# A nanobody against 4a-hydroxytetrahydrobiopterin dehydratase

This site on the 4a-hydroxytetrahydrobiopterin dehydratase of Sessilibacter corallicola poses a problem of mixed chemistry. Its largely helical surface sets acidic and basic side chains among hydrophobic ones, so a binder must cover greasy patches without stranding charges away from water.

Target sequence: MSQYSQMNERDIDQELSRLIGWIKIESEGIAKLEKVFSYRDYQQAVQSAQRVADLADEHNHHPLLIIEWGKLTVQWWTHSANGLSETDFNLARATDDLLFVPQ

Starting nanobody: QVQLQESGGGLVQPGGSLRLSCAASGSTSSIFSMGWYRQVPGKERELVATIRSDGGARFADSARGRFTISRGNAKNTVYLQMNNLKPEDTAVYYCWSLSLGKPVTDTWGQGTQVTVSS

Co-folded model of the target and the binder:
Amino acid sequence: MSQYSQMNERDIDQELSRLIGWIKIESEGIAKLEKVFSYRDYQQAVQSAQRVADLADEHNHHPLLIIEWGKLTVQWWTHSANGLSETDFNLARATDDLLFVPQ
Amino acid sequence: QVQLQESGGGLVQPGGSLRLSCAASGSTSSIFSMGWYRQVPGKERELVATIRSDGGARFADSARGRFTISRGNAKNTVYLQMNNLKPEDTAVYYCWSLSLGKPVTDTWGQGTQVTVSS
Repeated sequence: MSQYSQMNERDIDQELSRLIGWIKIESEGIAKLEKVFSYRDYQQAVQSAQRVADLADEHNHHPLLIIEWGKLTVQWWTHSANGLSETDFNLARATDDLLFVPQ
Repeated sequence: QVQLQESGGGLVQPGGSLRLSCAASGSTSSIFSMGWYRQVPGKERELVATIRSDGGARFADSARGRFTISRGNAKNTVYLQMNNLKPEDTAVYYCWSLSLGKPVTDTWGQGTQVTVSS
């Protein structure tokens, strides 16, 4: 079973239920995972984006990252699947754990 | 490959406590985080808590304040301390691990039943 194969809708719904704050979006007919992370300023968002970029390079699977004042938007999807694969959900969970800051 | 073995489930009265443990074996060097999900029959698995290899812990709202998660000295074992248990905590609890190997993969344990009698 390929972790890069397009997932069916039932499996997508199941995996989404295991995430907090991620939503499924569709852009140009392609399903993607998206989450917005909030920060106190622009530099915190930049630093967080760098950590996700390092994760992406390590695994040769790259997200869309949008950096704004106090916000980082992360989108995961699998180009070869024209949509969502198991890898996208695993990297979403890695992103959550990577960017989490204990209070 | 990673293998996960849970223990510590059982029957407990409301207000009581249980400690779950999970031992990872196999290809453990790439484990990034471990944790616990739970599943009530007829519902999807839901997050309870995760802990990174550096000790950073994340909790679902339902667990915050009542549960704690920790790693053992060798960091291949994770513990979930559940206090002030309520009937709604009744579920099968699954150990979970995320490896940042190539590829990124997750692994699930077989589950251990927690029953809070009411």

All structures and effects on binding here come from computation, and none has been tested experimentally. Numbering is sequential along each chain, rather than by an antibody scheme. Each step is compared with the working design, the best so far. Target residues are always identified as such; all others are the nanobody's.

## The CDR3 loop

Step 1. What does isoleucine in place of Val104 do in CDR3?

Result: A predicted gain, and the swap is kept. Like valine, isoleucine rests against the target's His59 and Asn90, but it also reaches target Leu91. Its extra carbon probably covers more hydrophobic surface.

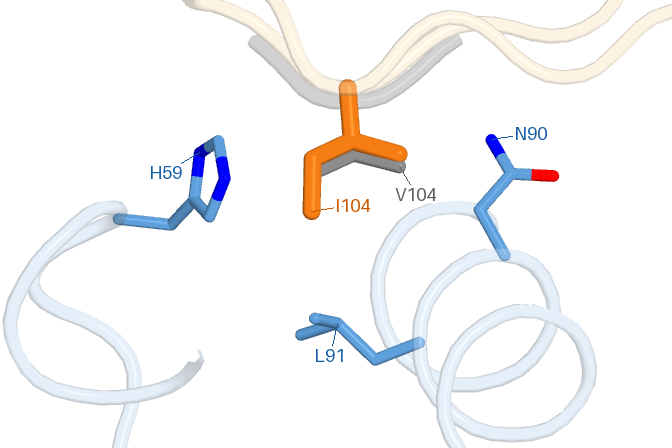
Isoleucine in place of Val104 near the target's His59, Asn90 and Leu91, with the old side chain gray, the new one orange and target residues blue. Each close-up shows one of several predicted models, with close polar atoms joined by dashes; a bond that most other predictions lack is treated as absent in the text.

Step 2. How do tyrosine in place of Trp96 and serine in place of Asp106, both in CDR3, fare together?

Result: The pair is predicted to stabilize the complex and is carried forward. Tyrosine lies against target Arg93, as tryptophan does. Position 106 trades a salt bridge with that arginine for a hydrogen bond to target Asn90. The bridge appears dispensable, though neither swap can take the credit alone.

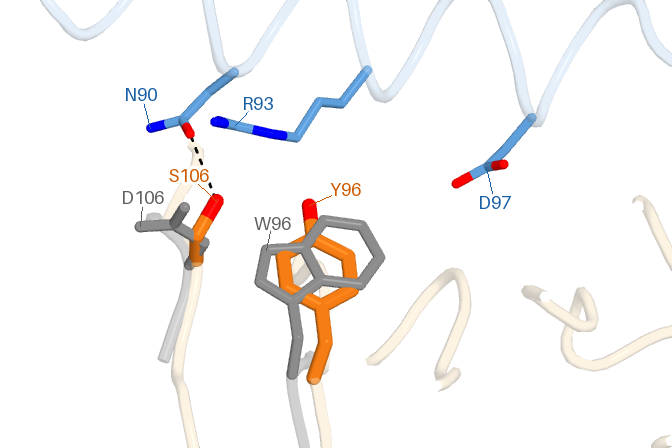
Tyrosine in place of Trp96 and serine in place of Asp106, with the target's Asn90, Arg93 and Asp97.

Step 3. What follows from lysine in place of Pro103 in CDR3?

Result: This is a better predicted binder and becomes the working design. Proline sits against target Gln3, which lysine only grazes. Leu100 also loses contact with target Leu55, and Lys102 its hydrogen bond to the backbone of target Glu58. These changes do not explain the gain.

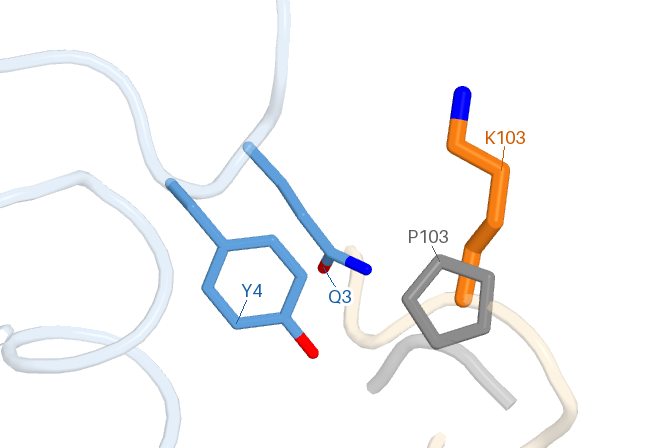
Lysine in place of Pro103, with the target's Gln3 and Tyr4.

## Opposite the target's charges

Step 4. What is the effect of lysine in place of Arg58 in CDR2?

Result: A predicted loss, so arginine stays. Arginine forms a salt bridge with target Asp97 and lies against the target's Asp96 and Phe100. Lysine retains only the Phe100 contact, and Thr50 loses its hydrogen bond to target Asp97. Arginine's broad guanidinium group seems to matter beyond its charge.

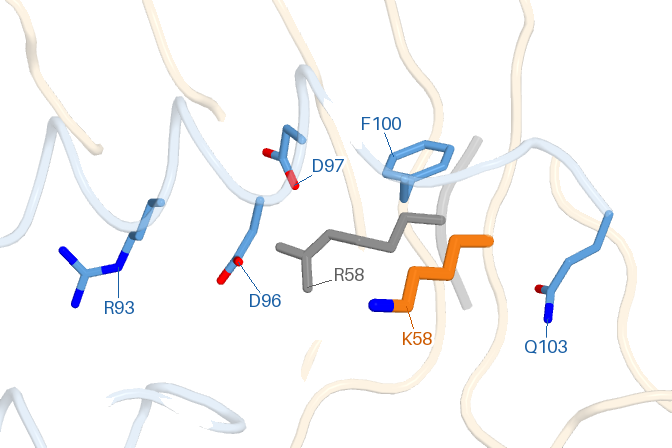
Lysine in place of Arg58, with the target's Arg93, Asp96, Asp97, Phe100 and Gln103.

Step 5. How does asparagine in place of Ser33 fare in CDR1?

Result: The swap is predicted to be strongly deleterious and is dropped. Both side chains hydrogen-bond to target Asp97, so the contacts offer little explanation. The larger amide may fit less comfortably.

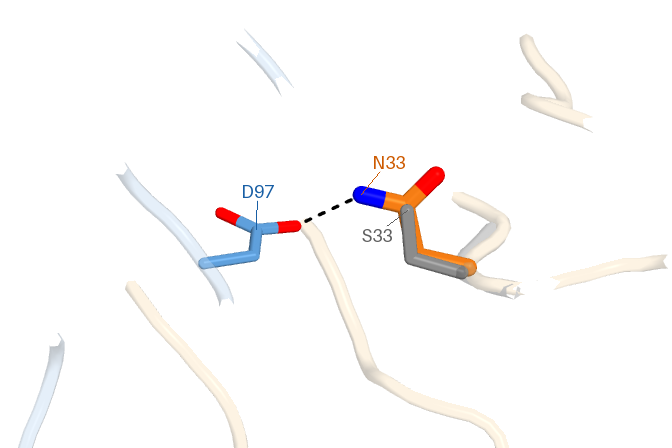
Asparagine in place of Ser33, with the target's Asp97.

Step 6. What about proline in place of Tyr96, at the base of CDR3?

Result: A large predicted loss; tyrosine remains. In the working design, tyrosine both leans on target Arg93 and hydrogen-bonds to it. Proline makes no lasting target contact and, lacking a backbone NH, may also disturb the strand.

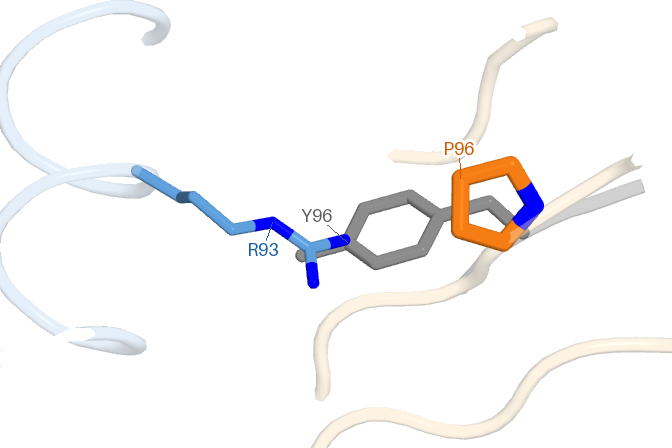
Proline in place of Tyr96, with the target's Arg93.

## Around CDR1 and CDR2

Step 7. What comes of methionine in place of Ala57 and tryptophan in place of Phe59, both in CDR2?

Result: Together they are predicted to be beneficial, and both join the working design. Position 57 only skims target Phe100, before and after. Phe59 does likewise, whereas tryptophan settles against the target's Phe100 and Pro102. Arg58 also gains a salt bridge with target Asp96, and Arg52 a contact with target Leu98. The broader ring plausibly suits this hydrophobic loop, but its effect is not isolated.

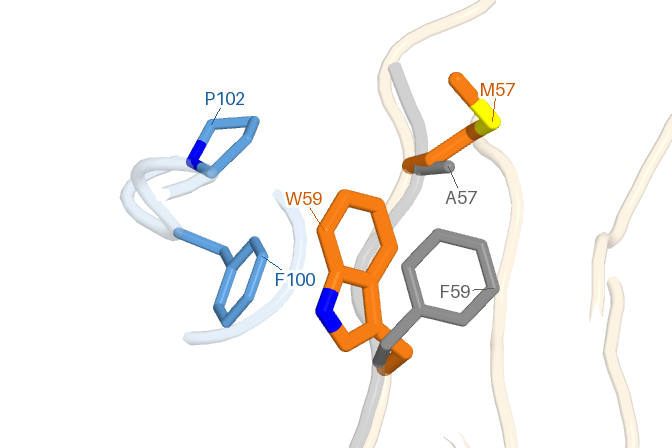
Methionine in place of Ala57 and tryptophan in place of Phe59, with the target's Phe100 and Pro102.

Step 8. How does asparagine in place of Phe32 affect CDR1?

Result: It makes a poorer predicted binder and is set aside. The phenyl ring covers target Ala94, while asparagine merely brushes target Asp97. A small polar group probably leaves that nonpolar spot exposed.

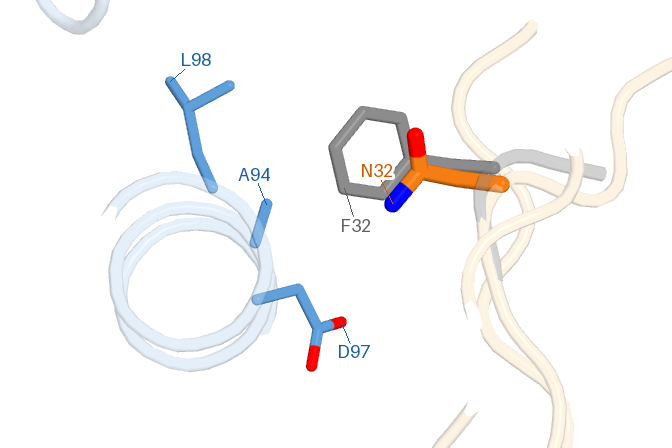
Asparagine in place of Phe32, with the target's Ala94, Asp97 and Leu98.

Step 9. What happens with serine in place of Thr50 in CDR2 and aspartate in place of Gly101 in CDR3?

Result: The pair is predicted to destabilize the complex greatly, so neither is kept. Serine preserves the hydrogen bond to target Asp97, and position 101 remains at the fringe of target His59. Framework Leu47 loses contact with target Ile20, but the contacts do not reveal which swap is responsible.

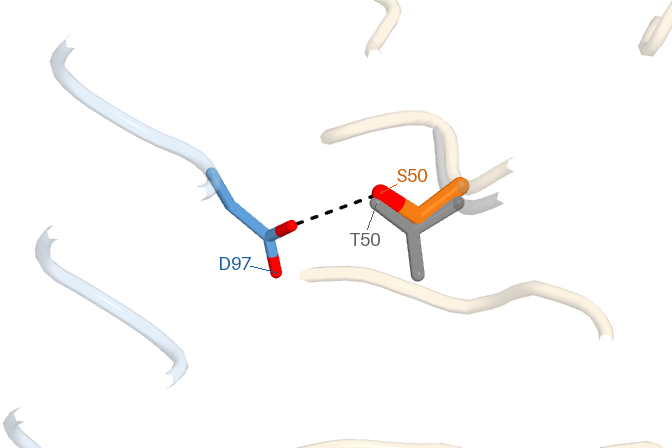
Serine in place of Thr50, with the target's Asp97.

Step 10. What does asparagine in place of Ser53 do in CDR2?

Result: The swap is predicted to be about neutral, and serine stays. Neither residue has a persistent target contact, which probably explains the tolerance.

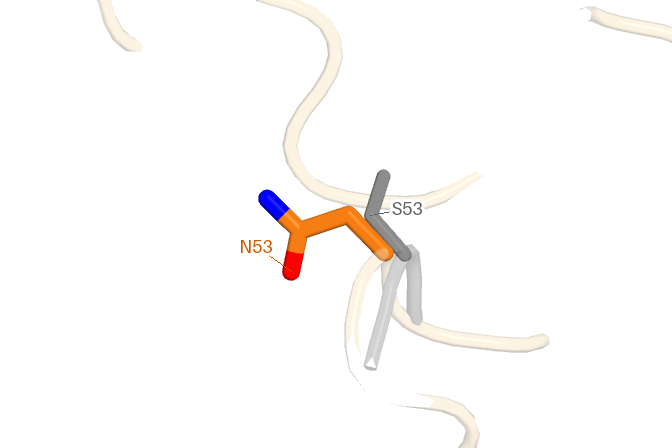
Asparagine in place of Ser53, with no target residue near enough to draw.

## Across the binding loops

Step 11. How do leucine in place of Ser33 in CDR1 and phenylalanine in place of Leu100 in CDR3 fare?

Result: A large predicted loss, and both are discarded. Leucine touches target Asp97 but cannot replace serine's hydrogen bond. Phenylalanine keeps the contact with target His59 and adds target Leu55, while Leu47 and Leu98 lose the target's Ile20 and Arg93, respectively. With step 5, this suggests that position 33 prefers a small polar residue.

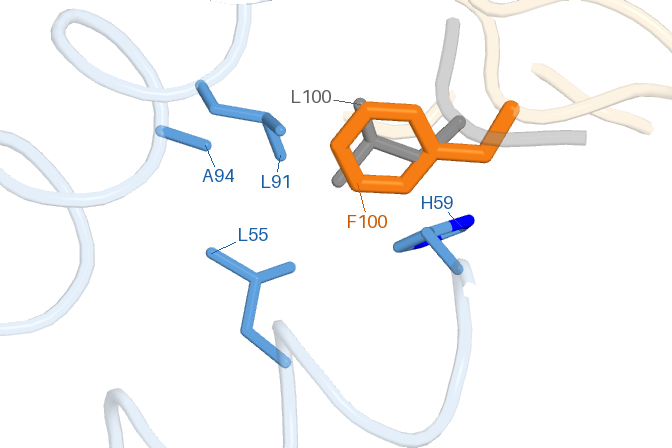
Phenylalanine in place of Leu100, with the target's Leu55, His59, Leu91 and Ala94.

Step 12. What about valine in place of Thr105 and proline in place of Ser106, both in CDR3?

Result: This much poorer predicted binder is not retained. Valine loses threonine's faint contact with target Asn90, and proline touches that residue without serine's hydrogen bond. Framework Arg45 and Leu47 also lose the target's Arg18 and Ile20, perhaps because the nanobody shifts.

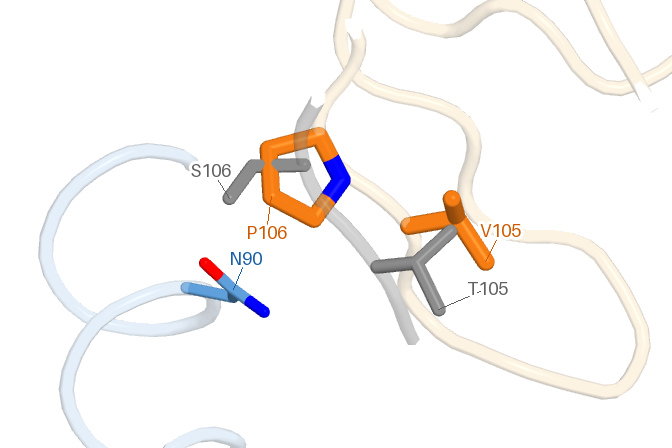
Valine in place of Thr105 and proline in place of Ser106, with the target's Asn90.

Step 13. What follows from threonine in place of Arg58 in CDR2 and leucine in place of Lys102 in CDR3?

Result: The combination is predicted to be strongly deleterious and is dropped. Threonine still meets the target's Asp97 and Phe100, but the salt bridges to target Asp96 and Asp97 disappear. Position 102 hardly reaches target Gln3 either way. Given step 4, losing arginine is the likelier cause.

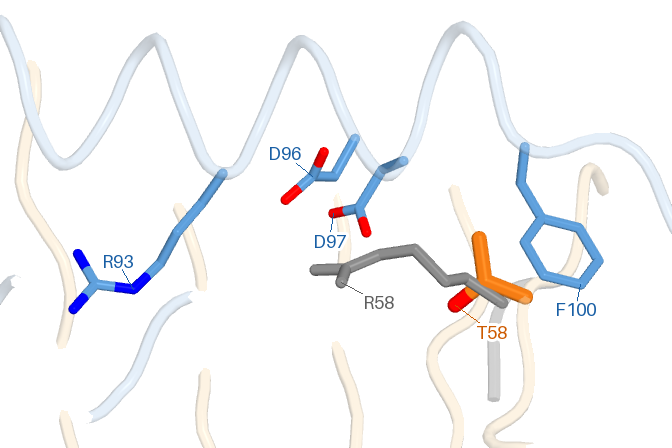
Threonine in place of Arg58, with the target's Arg93, Asp96, Asp97 and Phe100.

Step 14. What comes of tyrosine in place of Trp59 in CDR2 and histidine in place of Leu100 in CDR3?

Result: A large predicted loss leaves the working design unchanged. Tyrosine gives up target Pro102 and only grazes target Phe100. Histidine adds hydrogen bonds to the target's Glu58 and His59, while Ile104 loses a backbone hydrogen bond to target Gln3. The new bonds may not repay the lost packing and the cost of shedding water.

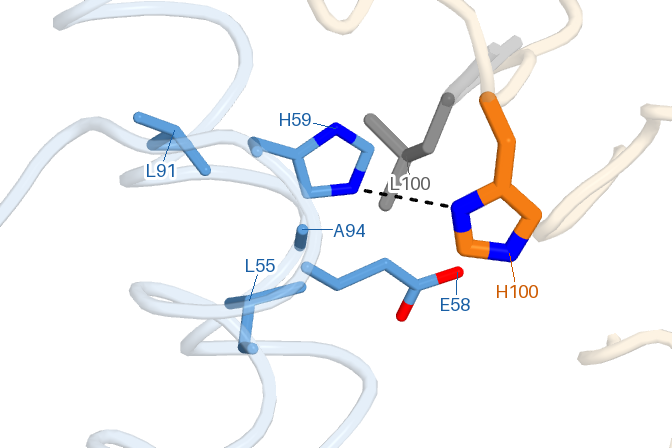
Histidine in place of Leu100, with the target's Leu55, Glu58, His59, Leu91 and Ala94.

Step 15. How do aspartate in place of Arg52 in CDR2 and threonine in place of Leu100 in CDR3 fare?

Result: They are predicted to destabilize the complex severely and are discarded. Arg52, although near the like-charged target Arg51, lies against the target's Asp97 and Leu98 and hydrogen-bonds to the former's backbone. Aspartate scarcely reaches target Asp97 and may be repelled by it. Threonine still contacts target His59, but Ile104 again loses its bond to target Gln3. Either swap could contribute.

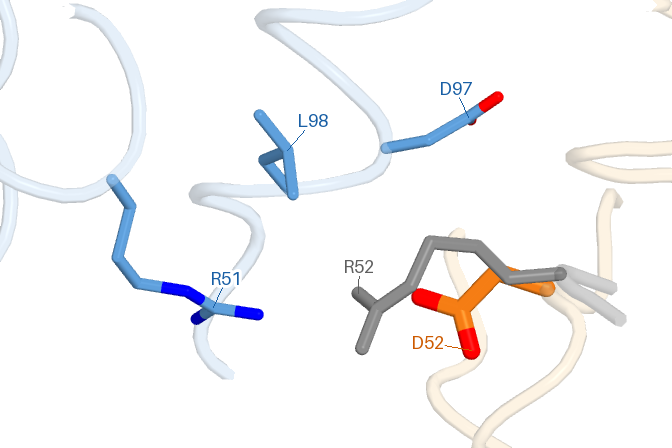
Aspartate in place of Arg52, with the target's Arg51, Asp97 and Leu98.

Step 16. What happens with tyrosine in place of Leu100 and proline in place of Ser106, both in CDR3?

Result: A far poorer predicted binder, also set aside. Leucine contacts target His59 and serine bonds to target Asn90, but the variant cannot be placed reliably, so its contacts are unknown. Proline at 106 also features in step 12, making it a suspect.

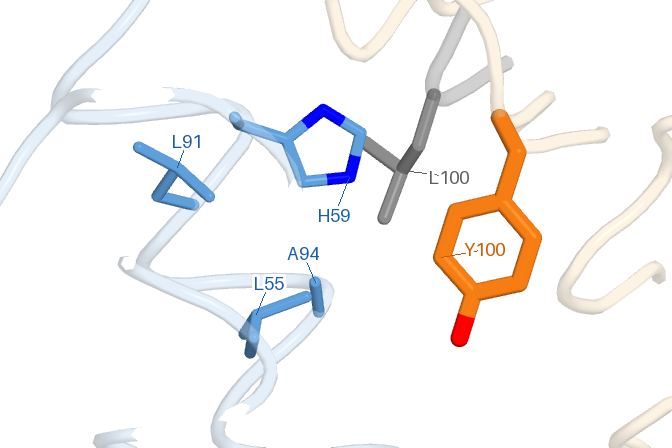
Tyrosine in place of Leu100, with the target's Leu55, His59, Leu91 and Ala94.

Step 17. What does tryptophan in place of Arg52 do in CDR2?

Result: The predicted loss is large, and arginine stays. The modeled docking is too uncertain to assign new contacts. A rigid, neutral ring probably cannot reproduce arginine's fit against the target's Asp97 and Leu98.

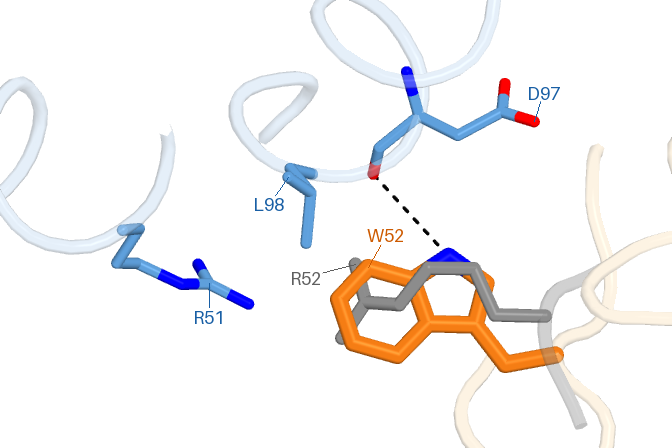
Tryptophan in place of Arg52, with the target's Arg51, Asp97 and Leu98.

## The whole interface

The best design is the one from step 7, carrying Met57, Trp59, Tyr96, Lys103, Ile104 and Ser106. It is a far better predicted binder than the start, with a confidently modeled interface.

Final nanobody: QVQLQESGGGLVQPGGSLRLSCAASGSTSSIFSMGWYRQVPGKERELVATIRSDGGMRWADSARGRFTISRGNAKNTVYLQMNNLKPEDTAVYYCYSLSLGKKITSTWGQGTQVTVSS

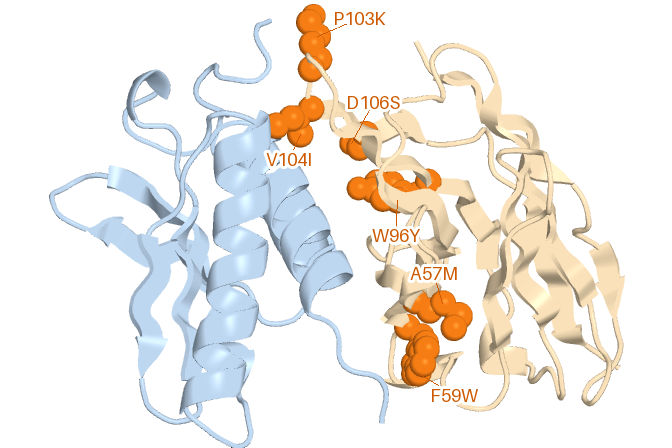
The final complex, with the target pale blue, the nanobody pale orange and the side chains that differ from the start as orange spheres.

The predictions favor a polar network around target Asp97: small hydroxyl groups at 33 and 50, and arginines at 52 and 58, the latter also pairing with target Asp96. Around it, they favor nonpolar cover from Phe32 on target Ala94, Trp59 on the target's Phe100 and Pro102, and Ile104 on target Leu91. Tyr96 suits target Arg93, and Ser106 suits target Asn90. Lys103 is favored for reasons the contacts leave open.

The predictions argue against replacing either arginine, enlarging position 33, putting a small polar residue at 32, or placing proline at 96 and probably 106. Leucine is the cautious choice at 100, although its replacements all come paired with other swaps.